A patch that mixes oily side chains with acids, bases and hydroxyl groups poses a chemical problem: a binder has to cover the hydrophobic parts without stranding the polar groups away from water or a partner. Here that patch spans helices and loops of the mannitol-specific phosphotransferase enzyme IIA component from Bacillota, and the binder is a nanobody. All structures and binding changes are computed, with none measured in a laboratory.

Target sequence: MPFIQTEMIRLNQTFNTTAEAINAAGEVLHAAGCVSPAYIEAMHERQALSSVYIGNQVAIPHGTEEAKSAVQKTGISIIQVPEGVDFGGKTAKLVIGIAGVNDEHLELLSQIAVICSDEDNVERLVRAETKEEILSLFMEEVA

Starting nanobody: DVQLQASGGGSVQAGGSLRLSCVASQNISIFHSHGWYRQVPGSQRERVALIVLDDIGYAGSVEGRFTISRDNAKNSIYLQMNNLKPEDSAVYYCRASNKYDYWGQGTQVTVSS

Predicted complex (target, then binder):
Amino acid sequence: MPFIQTEMIRLNQTFNTTAEAINAAGEVLHAAGCVSPAYIEAMHERQALSSVYIGNQVAIPHGTEEAKSAVQKTGISIIQVPEGVDFGGKTAKLVIGIAGVNDEHLELLSQIAVICSDEDNVERLVRAETKEEILSLFMEEVA
Amino acid sequence: DVQLQASGGGSVQAGGSLRLSCVASQNISIFHSHGWYRQVPGSQRERVALIVLDDIGYAGSVEGRFTISRDNAKNSIYLQMNNLKPEDSAVYYCRASNKYDYWGQGTQVTVSS
């Protein structure tokens, strides 16, 4: 996962609403120069069409297909939410923002979905105490 | 144990159409990702089309010509291939994923000029 760095990881976050969690995931991507603010709006639009919750307490906020022009470079934000946050009636403890240029977007979605389909991986990520632990797990699973 | 059965390949002239089918041995709702890939002998398998949750993407070389679709009632994933070109000739493999990857056995597509 060449698009995950410790700067893209937020530990122990608390959110009251789905919208707050999506904004946080998008703001990490924006601060890193990956997306424009229009992409964050598109992330909310995508959640409204059909939930970005993928199971195992993981949500993967990402923009609509129409928002491709709002992505400057590929990036992944990882937000740890130990107390959970609602995503369409499901509880997410990991909120992973995804923005990709060209063909990288859907490949990243697929890779993250596979990794997070393993309950042991999600449990390790939710319980991680350092950003390096989270980064190390993603490098381990991709390699 | 999950098995995928790919079918629908064949020979067609350039400009023609084919529809590939991939039938799963279990309810396809257990997968979060579905895809079609193709391979020419001596080359790496390349992605052609992908569904992740409800998001769909295509390789640039087939965009506008190919359509991937899902039919949960028939446990099937399809690839509609229109305006076929000789460079589309390959073995096409379907893929379905949850925490494991599952692959179909492939179906040959041959496009003649």

Numbering runs sequentially along each chain and follows no antibody scheme. In the starting model, the binder's CDR2 loop lays Leu50, Val52 and Leu53 against mostly hydrophobic target residues, while its Asp54 and Asp55 make polar contacts. His32 in CDR1 and Lys99 in CDR3 lie near target Ser117, and framework Arg47 forms a salt bridge with target Glu107.

Trial 1. What happens with p.Leu53Phe, which puts an aromatic ring in CDR2?

Result: Predicted affinity rises, and the swap is kept. Leucine rested against target Ile54 and Ile60; phenylalanine keeps Ile54 and trades Ile60 for Leu109 and Ala113. The broader side chain probably spans the hydrophobic surface between loop and helix better. The gain comes even though binder Lys99 loses contact with target Ser117 and Asp118.

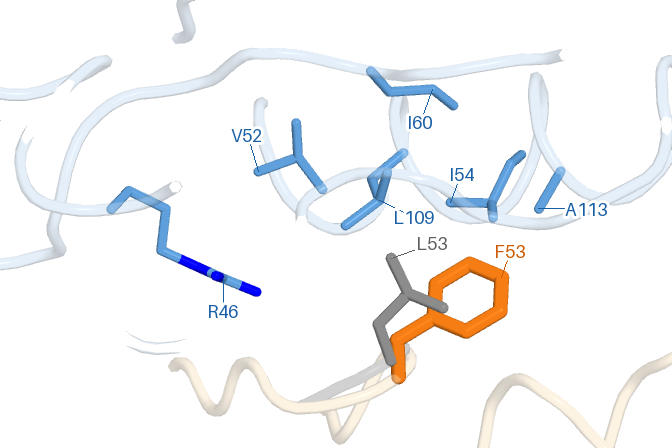
The p.Leu53Phe swap, with the old side chain gray, the new one orange, and target residues including Ile54, Ile60, Leu109 and Ala113 blue. Only one of the repeated predictions is pictured each time, with dashes for its possible hydrogen bonds; the text counts only contacts that most of the models share.

Trial 2. How does p.Ser97Lys, a long, positively charged side chain in CDR3, compare with the best design so far?

Result: It comes out ahead in the prediction and is carried forward with Phe53. Serine had no steady partner, whereas lysine grazes target Glu107, Ser110, Gln111 and Val114. Binder His32 also settles against target Ser110. Extra reach or attraction to the glutamate may help, though such light contacts leave the cause uncertain.

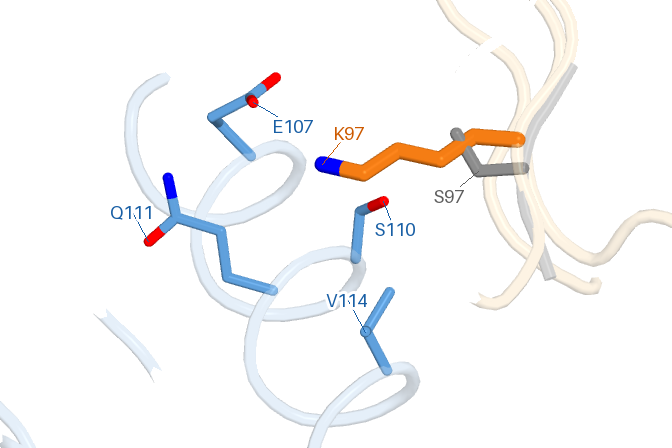
The p.Ser97Lys swap beside target Glu107, Ser110, Gln111 and Val114.

Trial 3. What follows from p.Asp54Pro in CDR2?

Result: Predicted binding is far weaker, so Asp54 stays. The aspartate forms a hydrogen bond with target Ser50, and with proline the binder can no longer be placed reliably. Proline lacks the carboxylate and restricts the backbone, either of which could unsettle this loop.

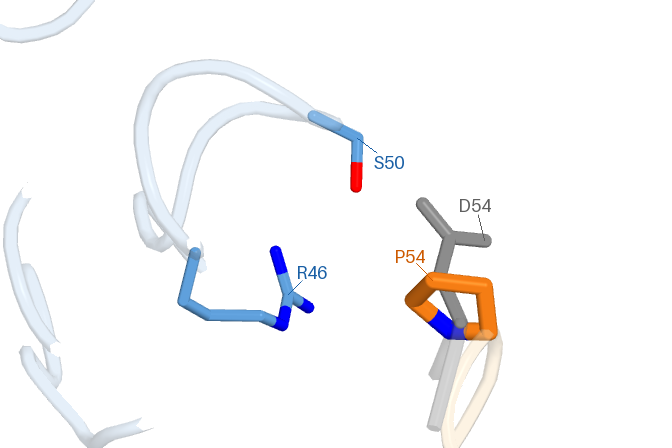
The p.Asp54Pro swap with target Arg46 and Ser50.

Trial 4. How does the design respond to p.Val52Leu, which adds one carbon in CDR2?

Result: Predicted affinity falls sharply, and valine is retained. Binder Val52 nestles against target Leu106, Leu109 and Ser110, while the leucine variant yields no trustworthy arrangement of the complex. Since both residues are hydrophobic, the likely difficulty is shape, with too little room for a longer side chain.

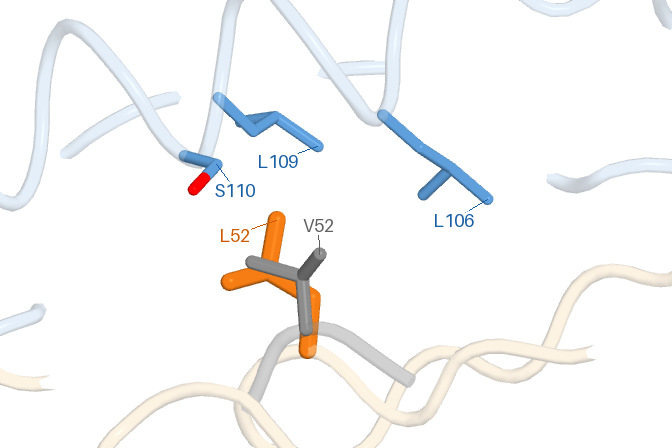
The p.Val52Leu swap with target Leu106, Leu109 and Ser110.

Trial 5. What does p.Asp55Gly do by removing a CDR2 side chain?

Result: Predicted affinity decreases, and the swap is dropped. Asp55 makes a salt bridge with target Arg46, hydrogen bonds to His62, and lies against His62 and Leu106. Glycine only brushes Leu106. Binder Asp54 takes over the bonds to Arg46 and His62, which may cushion the loss, but it gives up target Ser50. The links from binder Arg47 to the target Asn102 backbone and from binder Glu63 to target Lys68 also disappear.

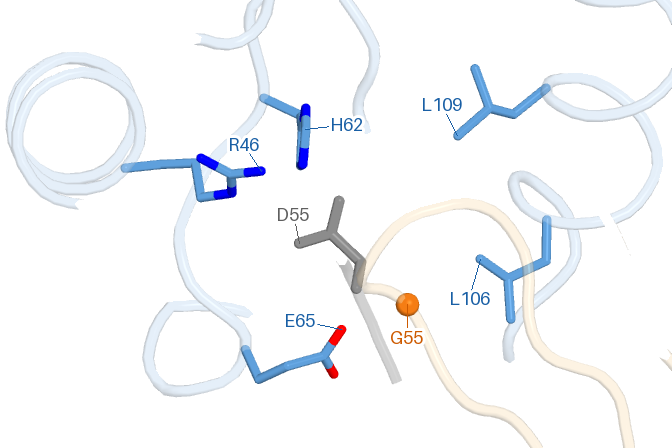
The p.Asp55Gly swap among target residues including Arg46, His62 and Leu106.

Trial 6. What is the effect of p.Tyr58Phe, which takes a hydroxyl group out of CDR2?

Result: Predicted binding is essentially unchanged, and the best design so far keeps tyrosine. Either ring only skims target Asp103, so the hydroxyl appears to contribute little. A new contact between binder Leu50 and target Glu107 brings no evident benefit.

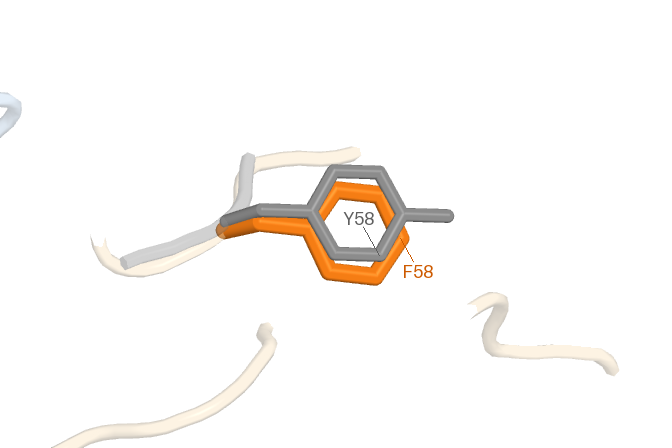
The p.Tyr58Phe swap, with no target residue near enough to be drawn.

Trial 7. How does p.Asp55Glu fare, carrying the same charge one carbon farther out?

Result: It comes out far behind in the prediction and is discarded. Glutamate preserves the contacts with target Arg46, His62 and Leu106. Elsewhere, however, binder His32 parts from target Ser110, and binder Arg47 and Asp54 lose their hydrogen bonds to target Asn102 and Ser50, respectively. Accommodating the longer acid may nudge the rest of the binder out of register.

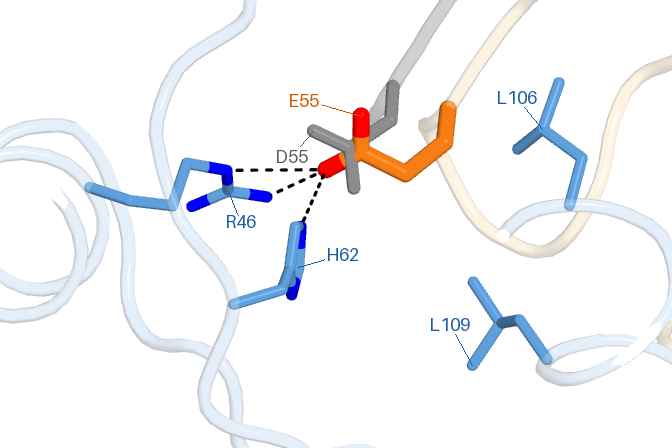
The p.Asp55Glu swap with target Arg46, His62, Leu106 and Leu109.

Trial 8. What happens when p.Phe53Leu restores the original residue, now alongside Lys97?

Result: Predicted binding is much weaker, so phenylalanine remains. Leucine holds on to target Ile54 but misses Leu109 and Ala113. Binder His32 and Ser33 both lose target Ser110, and binder Arg47 loses target Asn102. This agrees with the first trial and suggests that the ring also helps seat CDR1.

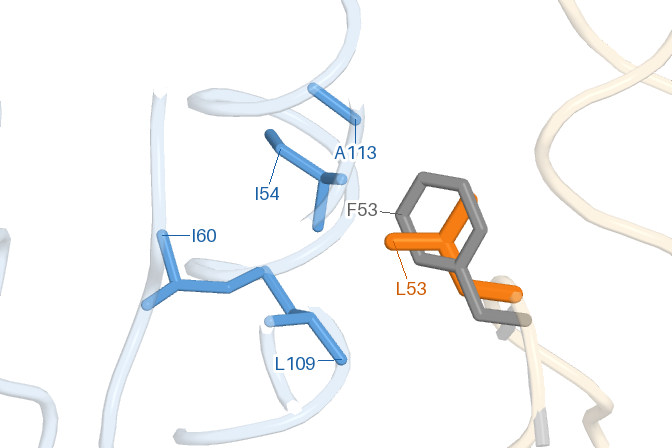
The p.Phe53Leu swap with target Ile54, Ile60, Leu109 and Ala113.

Trial 9. What comes of p.Phe53Ile, a hydrophobic residue that branches next to the backbone?

Result: Predicted affinity decreases steeply, and the swap is rejected. Like leucine, isoleucine reaches only target Ile54, and the same contacts with target Ser110 and Asn102 vanish. Hydrophobicity alone seems insufficient here without the length and flat face of the ring.

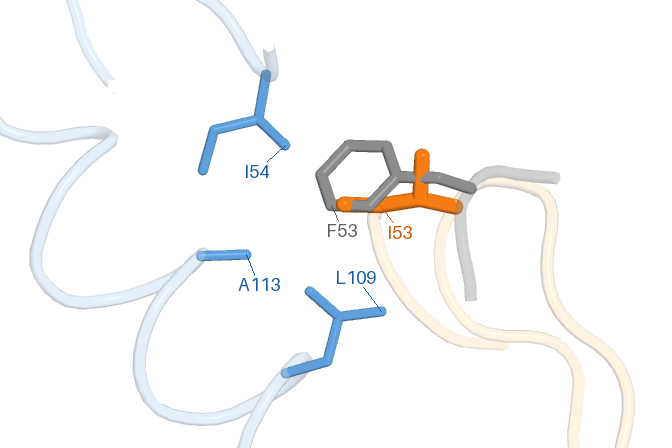
The p.Phe53Ile swap near target Ile54, Leu109 and Ala113.

Trial 10. How does p.Ser33Asp, an acid in CDR1, change the prediction?

Result: Predicted affinity increases, and Asp33 joins Phe53 and Lys97 in the best design so far. Serine already formed a hydrogen bond with target Ser110; aspartate keeps such a bond and also presses against that residue. Next door, binder His32 gains hydrogen bonds to both the side chain and backbone of Ser110. The benefit plausibly comes from the two CDR1 residues gripping one serine together.

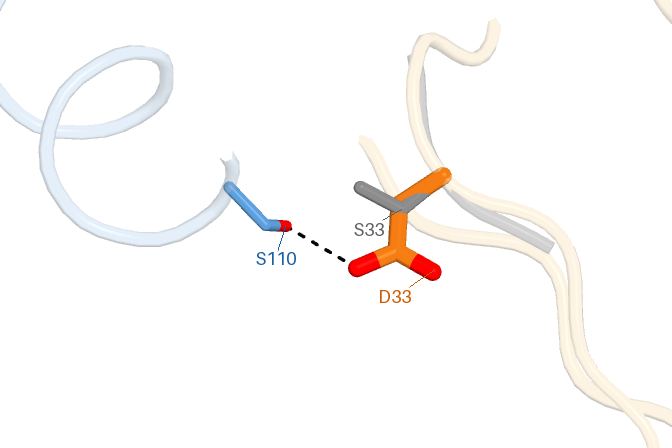
The p.Ser33Asp swap next to target Ser110.

Trial 11. What does p.Lys97Leu do by exchanging a CDR3 charge for a hydrophobic group?

Result: Predicted affinity falls a long way, and lysine stays. Lysine now only grazes target Ser110 and Val114, and leucine makes firmer contact with Val114. Yet binder His32 loses its hydrogen bonds and packing with target Ser110. Lysine may therefore matter indirectly, by favoring an arrangement in which CDR1 meets the helix well.

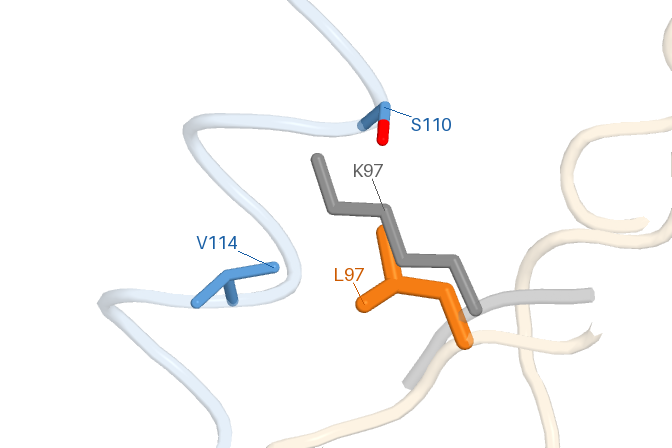
The p.Lys97Leu swap with target Ser110 and Val114.

Trial 12. What is the outcome of p.Asn98Ile, replacing an amide with a hydrocarbon in CDR3?

Result: The variant lands far behind in the prediction and is set aside. Both side chains make only glancing contact with target Val114, which does not explain the difference. A possible cause lies elsewhere: binder His32 again lets go of target Ser110. Binder Asp55 gains a contact with target Leu109, apparently without making up for it.

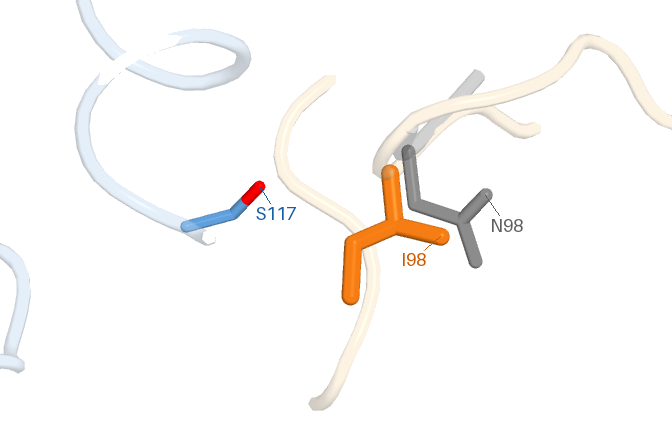
The p.Asn98Ile swap with target Ser117.

Trial 13. How does the design fare with p.Phe53Gly, which leaves this CDR2 position without a side chain?

Result: Predicted binding is far weaker, and Phe53 is retained. The ring that covered target Ile54, Leu109 and Ala113 is gone, and no dependable binding position emerges. Lost hydrophobic packing is a likely cause, perhaps compounded by a more flexible loop.

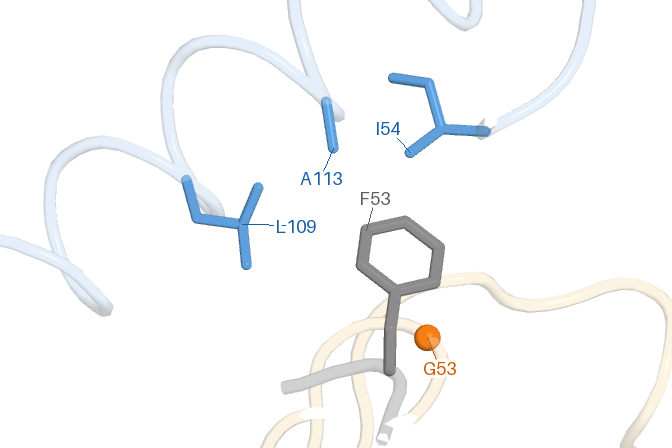
The p.Phe53Gly swap with target Ile54, Leu109 and Ala113.

Trial 14. What follows from p.His32Trp, a larger ring system in CDR1?

Result: Predicted affinity decreases greatly, so histidine stays. His32 hydrogen bonds to target Ser110 and rests on Ser110 and Ala113, whereas tryptophan finds no lasting partner. The binder shifts: its Phe31 meets target Ile54, Gly55 and Asn56, its Val52 leaves target Leu106 and Ser110, and its Asp55 also leaves Leu106. Tryptophan is probably too bulky to reproduce histidine's bonding geometry.

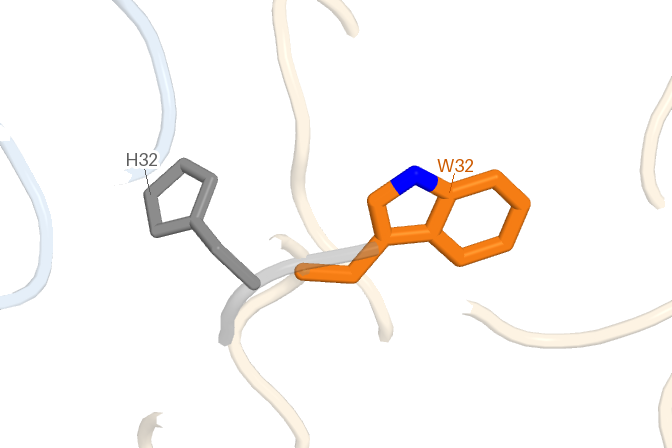
The p.His32Trp swap, with the old binder laid onto the new pose and no target residue near enough to be drawn.

Trial 15. What does p.Asp55Glu do now that the binder carries Asp33?

Result: Once more, predicted affinity falls heavily, and Asp55 is kept. Glutamate maintains the bonds to target Arg46 and His62, while its packing moves from Leu106 to Leu109. Binder His32 loses its hold on target Serer110's position in the helix. Seeing this in two backgrounds supports the inference that the acid's length matters.

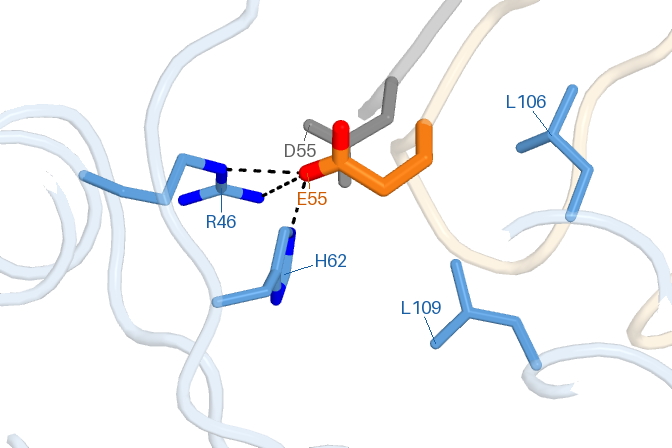
The p.Asp55Glu swap beside target Arg46, His62, Leu106 and Leu109.

Trial 16. How does p.Phe53Asn, a small polar amide in CDR2, compare?

Result: It comes out far behind in the prediction and is not adopted. Asparagine touches target Ile54 but neither Leu109 nor Ala113. Binder His32 loses target Ser110 and picks up Ser117. A short, polar side chain seems poorly suited to bridging this hydrophobic surface.

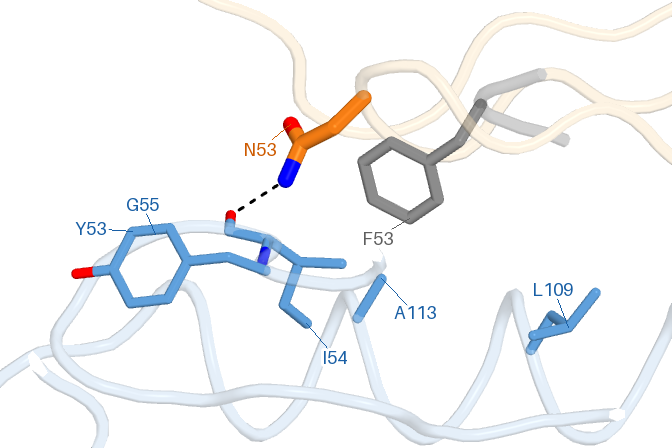
The p.Phe53Asn swap among target residues including Ile54, Leu109 and Ala113.

The best design overall is p.Ser33Asp + p.Leu53Phe + p.Ser97Lys. Its predicted binding is much stronger than that of the starting nanobody, and its interface is modelled with confidence.

Final sequence: DVQLQASGGGSVQAGGSLRLSCVASQNISIFHDHGWYRQVPGSQRERVALIVFDDIGYAGSVEGRFTISRDNAKNSIYLQMNNLKPEDSAVYYCRAKNKYDYWGQGTQVTVSS

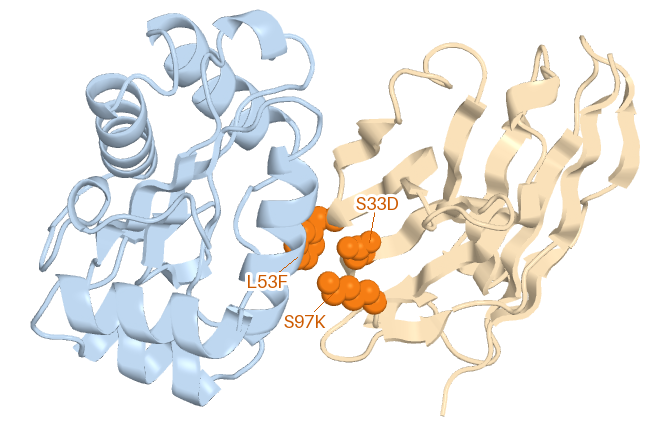
The whole final complex, with the target pale blue, the binder pale orange, and the side chains that differ from the start as orange spheres.

For this target, the predictions favor a closely fitted hydrophobic center in CDR2. Binder position 53 does best with phenylalanine spanning target Ile54, Leu109 and Ala113, and position 52 with a compact valine against target Leu106, Leu109 and Ser110. Beside them belong short acids: binder Asp54 for target Ser50, and binder Asp55 for target Arg46 and His62.

In CDR1, they favor His32 and Asp33 hydrogen bonding together to target Ser110; loss of the histidine's contact there accompanies many of the large setbacks. In CDR3, Lys97 and Asn98 are preferred despite their light contacts. Framework Arg47 and Glu63 add salt bridges to target Glu107 and Lys68, though neither position is varied, and binder position 58 accepts tyrosine or phenylalanine.

The predictions argue against smaller side chains at binder position 53, extra bulk at 32, 52 or 55, proline at 54, glycine at 55, and branched hydrocarbons at 97 or 98. Even a swap that keeps its own contacts can disturb others, so each is best judged across the whole interface.